An exposed arginine sets the character of this site: it sits on a loop with a glutamate right beside it, so positive and negative charge lie almost side by side. The loop belongs to the ribonuclease VapC from Spirochaetales, a member of a family best known as the toxin half of bacterial toxin–antitoxin pairs. The binder is a nanobody, numbered sequentially along the chain. Structures and outcomes here are all computed: a model's score for the predicted interface, not a laboratory assay, decides how each trial is labelled.

Target, VapC: MIIVLDASAGIEVALSREGAEIYERKIEKASKVITSELYKAETANVLWKYAMAGLLSKEEVQKRLKYCDELIDEYIDISENNEEALNEGIRIKHSVYDLLYLVIARRNGAILLTQDKKLKTIAKEIGVEIE

Starting nanobody: EVQLVESGGGLVQPGGSLRLSCTTSTSGIILDGVGWYRQAPGKQRELVASITRSGTTNYADSMKGRFTISRDNARNTVFLEMNNLTTEDTAVYYCNALYLNSSFDLLDYWGQGTQVTVSS

In silico complex, binder last:
Amino acid sequence: MIIVLDASAGIEVALSREGAEIYERKIEKASKVITSELYKAETANVLWKYAMAGLLSKEEVQKRLKYCDELIDEYIDISENNEEALNEGIRIKHSVYDLLYLVIARRNGAILLTQDKKLKTIAKEIGVEIE
Amino acid sequence: EVQLVESGGGLVQPGGSLRLSCTTSTSGIILDGVGWYRQAPGKQRELVASITRSGTTNYADSMKGRFTISRDNARNTVFLEMNNLTTEDTAVYYCNALYLNSSFDLLDYWGQGTQVTVSS
């Protein structure tokens, strides 16, 4: 099976949060883990927020960012999905950022791993299987 | 909404010890970080110690070695063990919690504070 890992799921694994074990099992069984290039910016920004809050040192942030990257087998260029994400976003009134991961999952017949309740709701609306 | 309740403050003599507790009201949510801050009259609020979800701790330099932060995830409680207290440790101690939600908003929550008074 192919999975899409969004930034929330990536952070979940990289920081060993409650959902990490379930996602790790799915990743282990997957034939391929893919995501949007947006994941790079979003995971970095999340870790930056942790550092600014005093929750992680600079060294730990760098280590966790590398781990987020290591979870991914292939990054999908935003330009490959940008137009479909825009069109769906207009139709169902959600942001392009939300739709980028979902469109990748739909195009690849992939299961989306996410902690984001909004993405889970949208996934049901557009026929994307979620974990 | 997260609610934080501090306990364990009080009056103690110099050289004494106190254990502060911070209990969260939320079930099903484990906070990304919990910290203790303190504010003495007329001074700015300062970090004392923090602990992440994974157990990584951070201490202000002046507190290291005297104070210990720990957490009990089963009881949604974070503790601050304070040893060798001096009058300079007199302050209101606040529990702070940080939670990064699924929209990547960093939410912070504060308790009402518990008074620690170190006096002979």

The arginine is target R17 and the glutamate is E18. Next to them, a helix presents V46, K49, Y50 and A53, and the loop after it carries G54, L55, L56 and S57. In the starting model, binder D32 (CDR1) forms a salt bridge with R17 and a hydrogen bond to Y50. R53 (CDR2) pairs with E18 but lies close to R17, a like charge. T52 (CDR2) rests on L55, while L98, L100 and F104 (CDR3) cover the helix. This design is the first reference, and each trial is compared with the reference of its moment.

Trial 1 combines D32E in CDR1 with L98Q in CDR3, and the pair ranks lower than the reference. D32 holds R17 and Y50; L98 lies against A53 and L55. The variant's placement is too uncertain to read new contacts. One plausible cost is the polar glutamine on a greasy patch, though the two mutations cannot be separated. The reference stays.

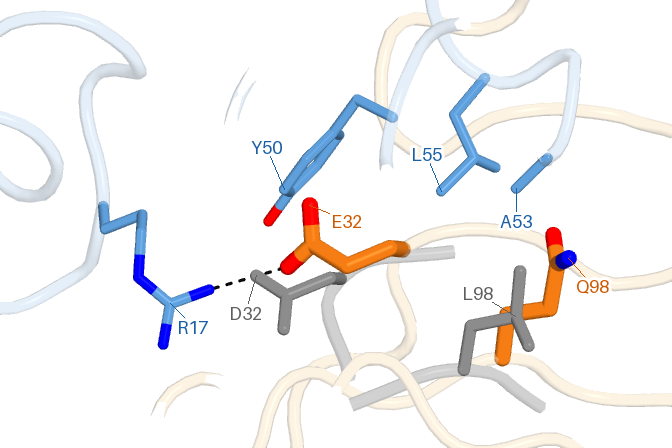
D32E and L98Q near target residues R17, Y50, A53 and L55, with the old side chains gray, the new ones orange and the target's residues blue. Only one of the repeated predictions is pictured each time, with dashes for its possible hydrogen bonds; only those that persist from model to model count as bonds in the text.

Trial 2 joins D32Y to L100Q, and the result is a far poorer predicted binder. The first mutation removes the negative charge facing R17; the second puts a polar side chain where L100 covers V46, K49 and Y50. Either loss could hurt, but the model gives no dependable pose to show which does. The reference is unchanged.

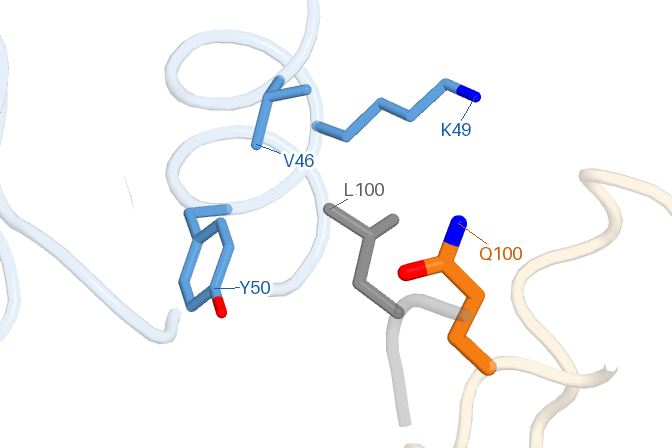
L100Q near V46, K49 and Y50, laid onto the earlier design's pose.

Trial 3 makes T52L and N58V, both in CDR2. Together they are predicted to be harmful. T52 sits on L55, and N58 has only a marginal contact with G54. Extra greasy surface might be expected to suit the leucines here, yet the prediction disagrees, and without a trustworthy pose the contacts cannot say why. The reference is kept.

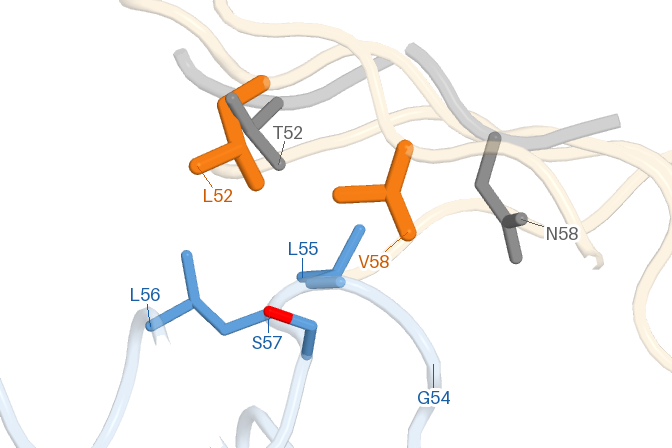
T52L and N58V near G54, L55, L56 and S57.

Trial 4 tests T52S alone, and it ranks lower. Serine keeps threonine's hydroxyl but lacks its methyl group, so the likely loss is hydrophobic contact with L55. That remains an inference, because the variant's pose is not reliable. The reference stays as it was.

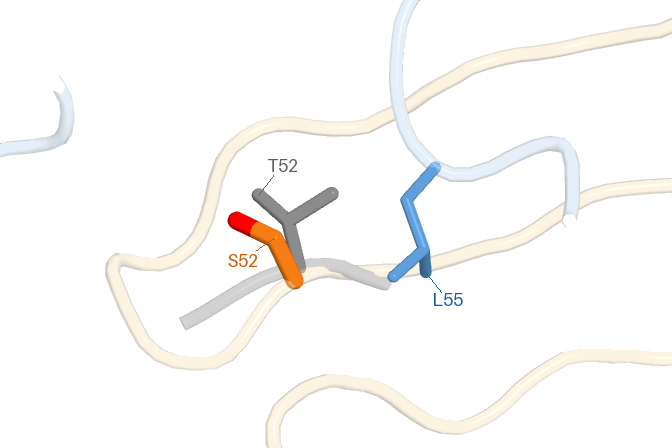
T52S near L55.

Trial 5 pairs I30V with D32Q in CDR1, and is predicted to be strongly harmful. I30 touches E18, and valine is only slightly smaller. Glutamine, by contrast, is neutral and cannot keep D32's salt bridge with R17, which is the more obvious suspect. The pose is again unclear and the mutations are not isolated. The reference does not move.

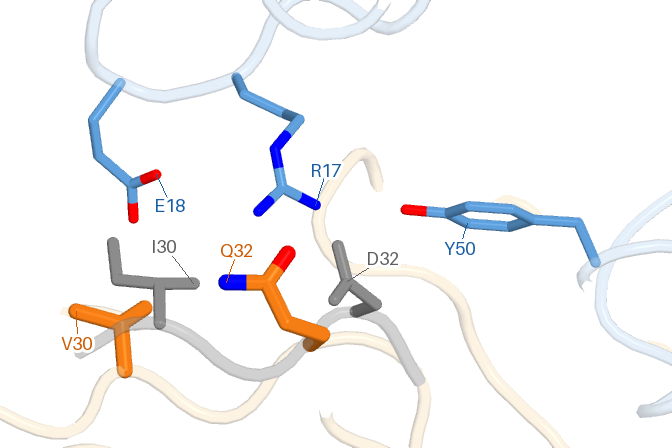
I30V and D32Q near R17, E18 and Y50, laid onto the earlier design's pose.

Trial 6 is S102G in CDR3, and it is a better predicted binder. S102 rests on D116; glycine, with no side chain, leaves only a trace of that contact. Elsewhere, the side chains of S50 and N58 now hydrogen-bond to the backbone of G54, and N58 also meets S57. These gains may account for the improvement, although why they follow from a change at 102 is not evident. The variant becomes the reference.

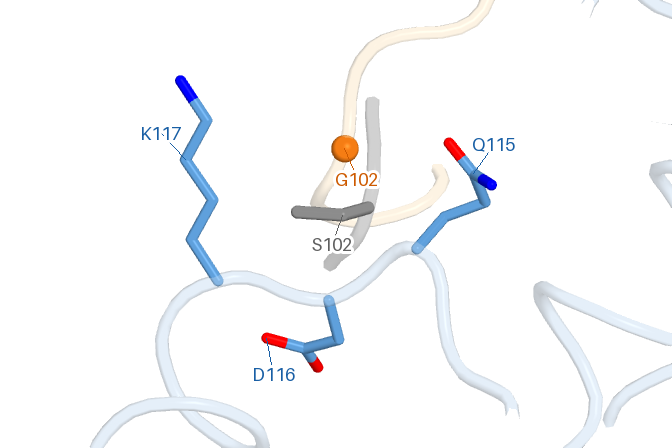
S102G near Q115, D116 and K117.

Trial 7 brings T52N and N58R together in CDR2, and ranks far lower. T52 contacts L55, while N58 now bonds to the backbone of G54 and touches S57. Asparagine is more polar than threonine, a poor match for L55, and arginine is much larger than the asparagine it replaces. No firm pose emerges, so the blame cannot be divided. The reference holds.

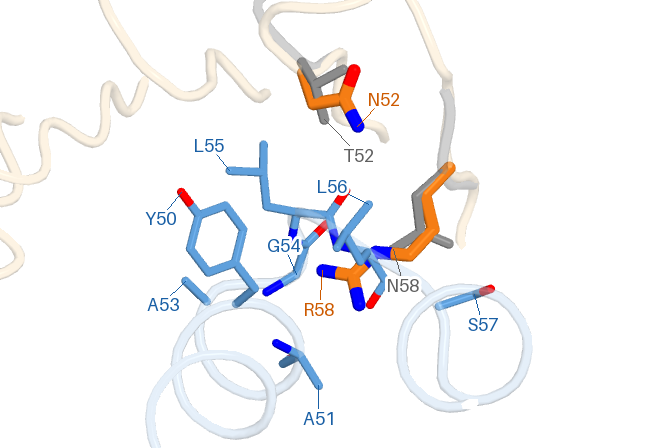
T52N and N58R near Y50, A51, A53, G54, L55, L56 and S57, laid onto the earlier design's pose.

Trial 8 sets N58D beside L106F, and the pair is a poorer predicted binder. F106 keeps L106's contacts with K49 and Y50 and adds L55, but D58 has no lasting contact with the target. The hydrogen bonds from S50 to the backbone of G54 and from Y37 to the backbone of A53 also vanish, as does L47's contact with G54. The lost polar contacts probably outweigh the added aromatic surface. The reference is retained.

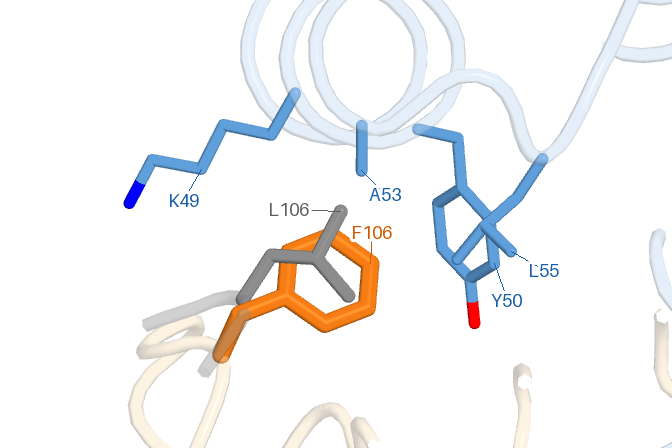
L106F near K49, Y50, A53 and L55.

Trial 9 couples R53Y in CDR2 with L98F in CDR3, and ranks higher. R53 is paired with E18 but crowded by R17's like charge. Y53 gives up the salt bridge and lies against both residues, while F98 keeps to A53 and L55. Removing the charge clash may help, but the larger ring at 98 could matter too. The gain comes despite L100 losing its backbone hydrogen bond to R17 and its contact with Y50. This design is the new reference.

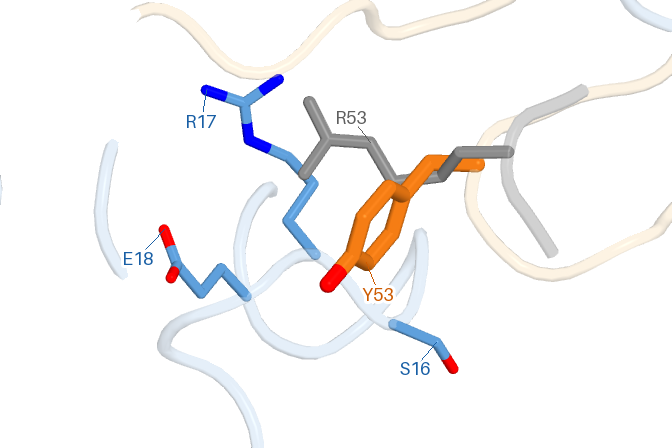
R53Y near S16, R17 and E18.

Trial 10 applies T56L in CDR2 and L107P in CDR3, and is predicted to be harmful. T56 hydrogen-bonds to R64 and touches target residues L56 and E60. The new leucine keeps those two neighbors but cannot make the bond, a likely cost. Position 107 has no steady contact before or after, so any effect of the proline would be indirect. Binder S54 and D105 gain contacts with the target, while T52 loses L55. The reference is not replaced.

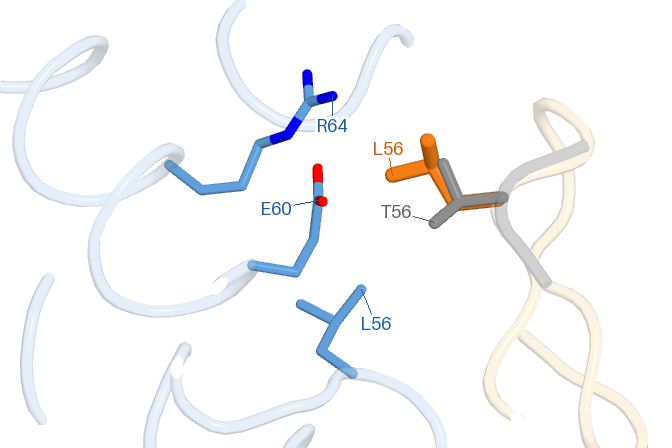
T56L near target residues L56, E60 and R64.

Trial 11 is S50F in CDR2, and it ranks far lower. S50's side chain bonds to the backbone of G54 and rests on L55; phenylalanine keeps only the L55 contact. Y37, T52 and T56 also lose contacts nearby, which suggests that the ring is too bulky for this spot. New contacts from Y53 to S16 and from L100 to R17 do not compensate. The reference stands.

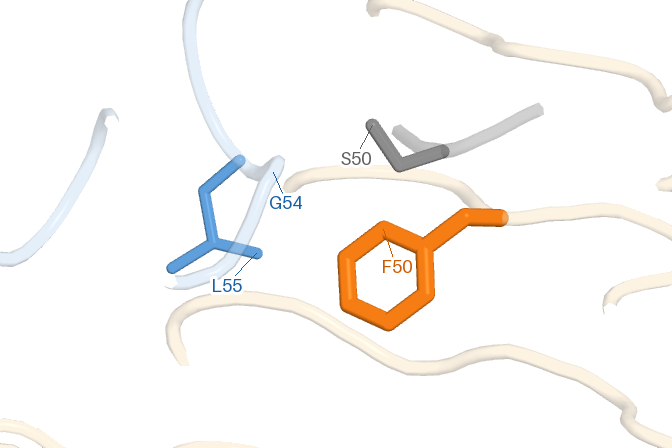
S50F near G54 and L55.

Trial 12 is G102S, which restores the original serine, and it is predicted to be harmless: the rank is about the same. Neither residue has a steady contact with the target in this background, which fits the neutral result. The benefit of glycine seen earlier therefore does not show up as a penalty when it is undone here. The reference keeps glycine.

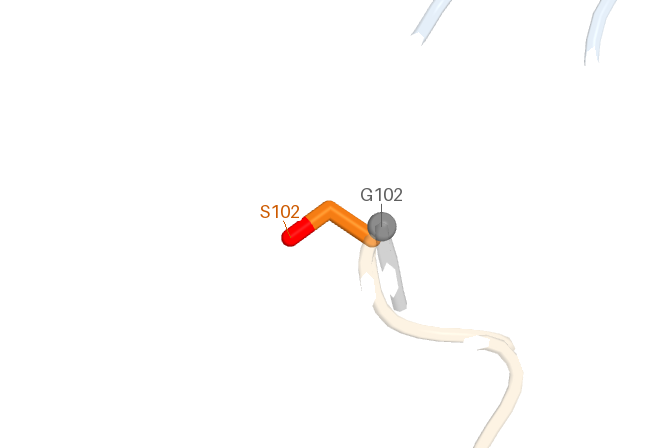
G102S, with no target residue close enough to be drawn.

Trial 13 combines L100K with L106Y in CDR3, giving a far poorer predicted binder. L100 covers R17 and V46; L106 covers K49 and Y50. Lysine places a positive charge near R17 and K49, a probable source of repulsion, but the tyrosine's share is unknown and the pose is unsettled. The reference remains.

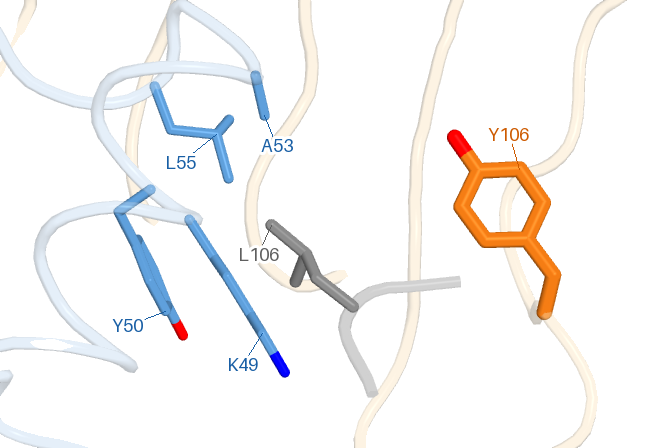
L106Y near K49, Y50, A53 and L55, laid onto the earlier design's pose.

Trial 14 returns to D32E, now alone, and it ranks far lower. Glutamate keeps the salt bridge with R17 and both contacts with Y50, so the charge is not what is missing. However, Y53 loses R17 and E18, and L100 loses V46. Perhaps the longer acid disturbs its neighbors. The reference keeps aspartate.

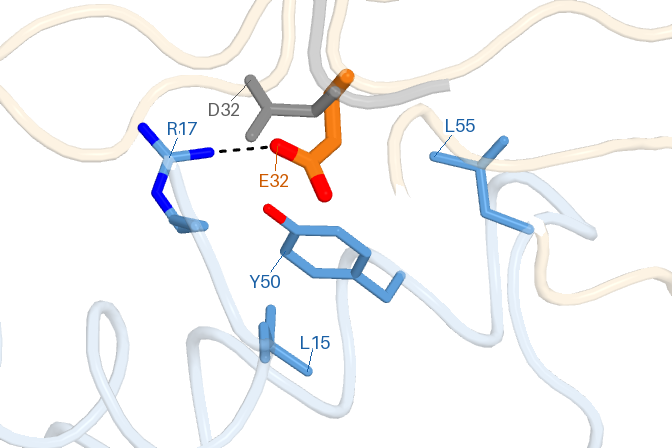
D32E near L15, R17, Y50 and L55.

Trial 15 pairs I30T in CDR1 with T52I in CDR2, and together they are predicted to be helpful. T30 replaces a greasy contact with E18 by a hydrogen bond, while I52 extends T52's contact with L55 to Y50 and L56. Both changes match side chain to surroundings, and either could drive the gain. L47 regains G54, though D32 no longer rests on Y50. The variant is carried forward as the reference.

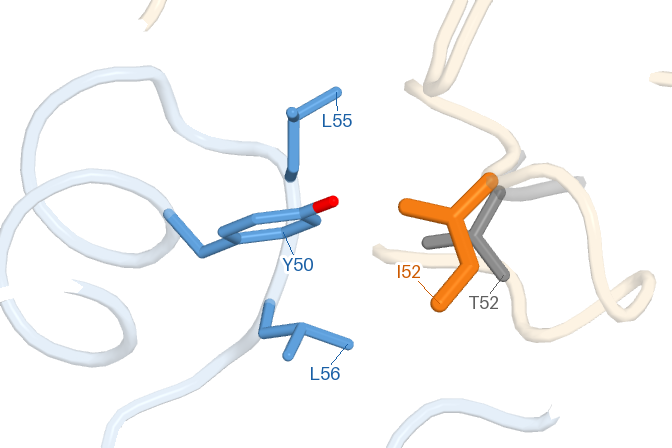
T52I near Y50, L55 and L56.

Trial 16 is F104G in CDR3, and it ranks higher. F104 lies against A7, S8 and V46, and its backbone hydrogen-bonds to K49. Glycine gives up all the side-chain contacts but keeps the backbone bond. N58 also loses its contact with S57. The contacts do not explain the gain; they show only that the ring is dispensable in the model. This variant becomes the reference.

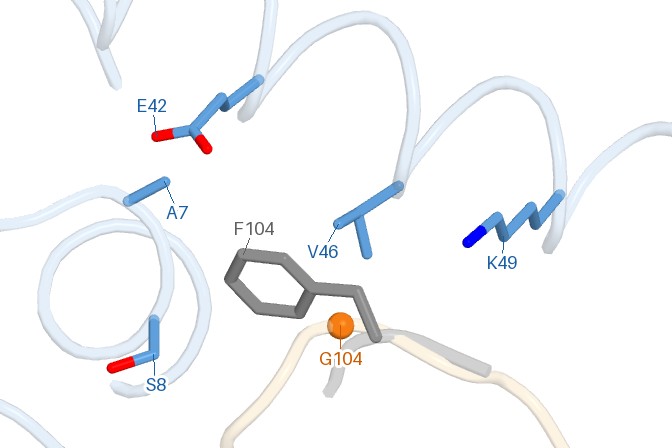
F104G near A7, S8, E42, V46 and K49.

The overall best is this last design, which carries I30T, T52I, R53Y, L98F, S102G and F104G, and ranks far above the start.

Final nanobody: EVQLVESGGGLVQPGGSLRLSCTTSTSGITLDGVGWYRQAPGKQRELVASIIYSGTTNYADSMKGRFTISRDNARNTVFLEMNNLTTEDTAVYYCNAFYLNGSGDLLDYWGQGTQVTVSS

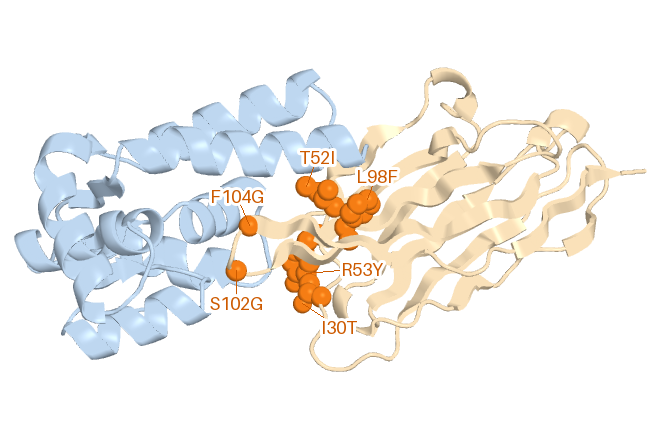
The whole final complex, with the target pale blue, the binder pale orange and the side chains that differ from the start shown as orange spheres.

For this target, the predictions favor a short acid at 32 to meet R17. Glutamate fails there even when it keeps the salt bridge, and every trial with another residue at 32 ranks lower. Beside it, T30 and Y53 suit E18 and the charged loop, though each arrived with a partner mutation.

On the helix and the loop after it, the predictions favor greasy side chains: I52 over L55 and L56, F98 over A53 and L55, and L100 and L106 along V46, K49 and Y50. Greasiness alone is no guarantee, since T52L fares badly alongside N58V. Polar or charged replacements at 98 and 100 appear only in losing pairs, so the warning against them is reasonable but not isolated.

Around G54, small or polar side chains do best. S50 and N58 bond to its backbone, a large ring at 50 is strongly disfavored, and every tested change at 58 sits in a losing pair. T56 is worth keeping for its bond to R64. At 102, glycine or serine may serve, depending on the background. At 104, glycine is favored over phenylalanine, for reasons the contacts leave open.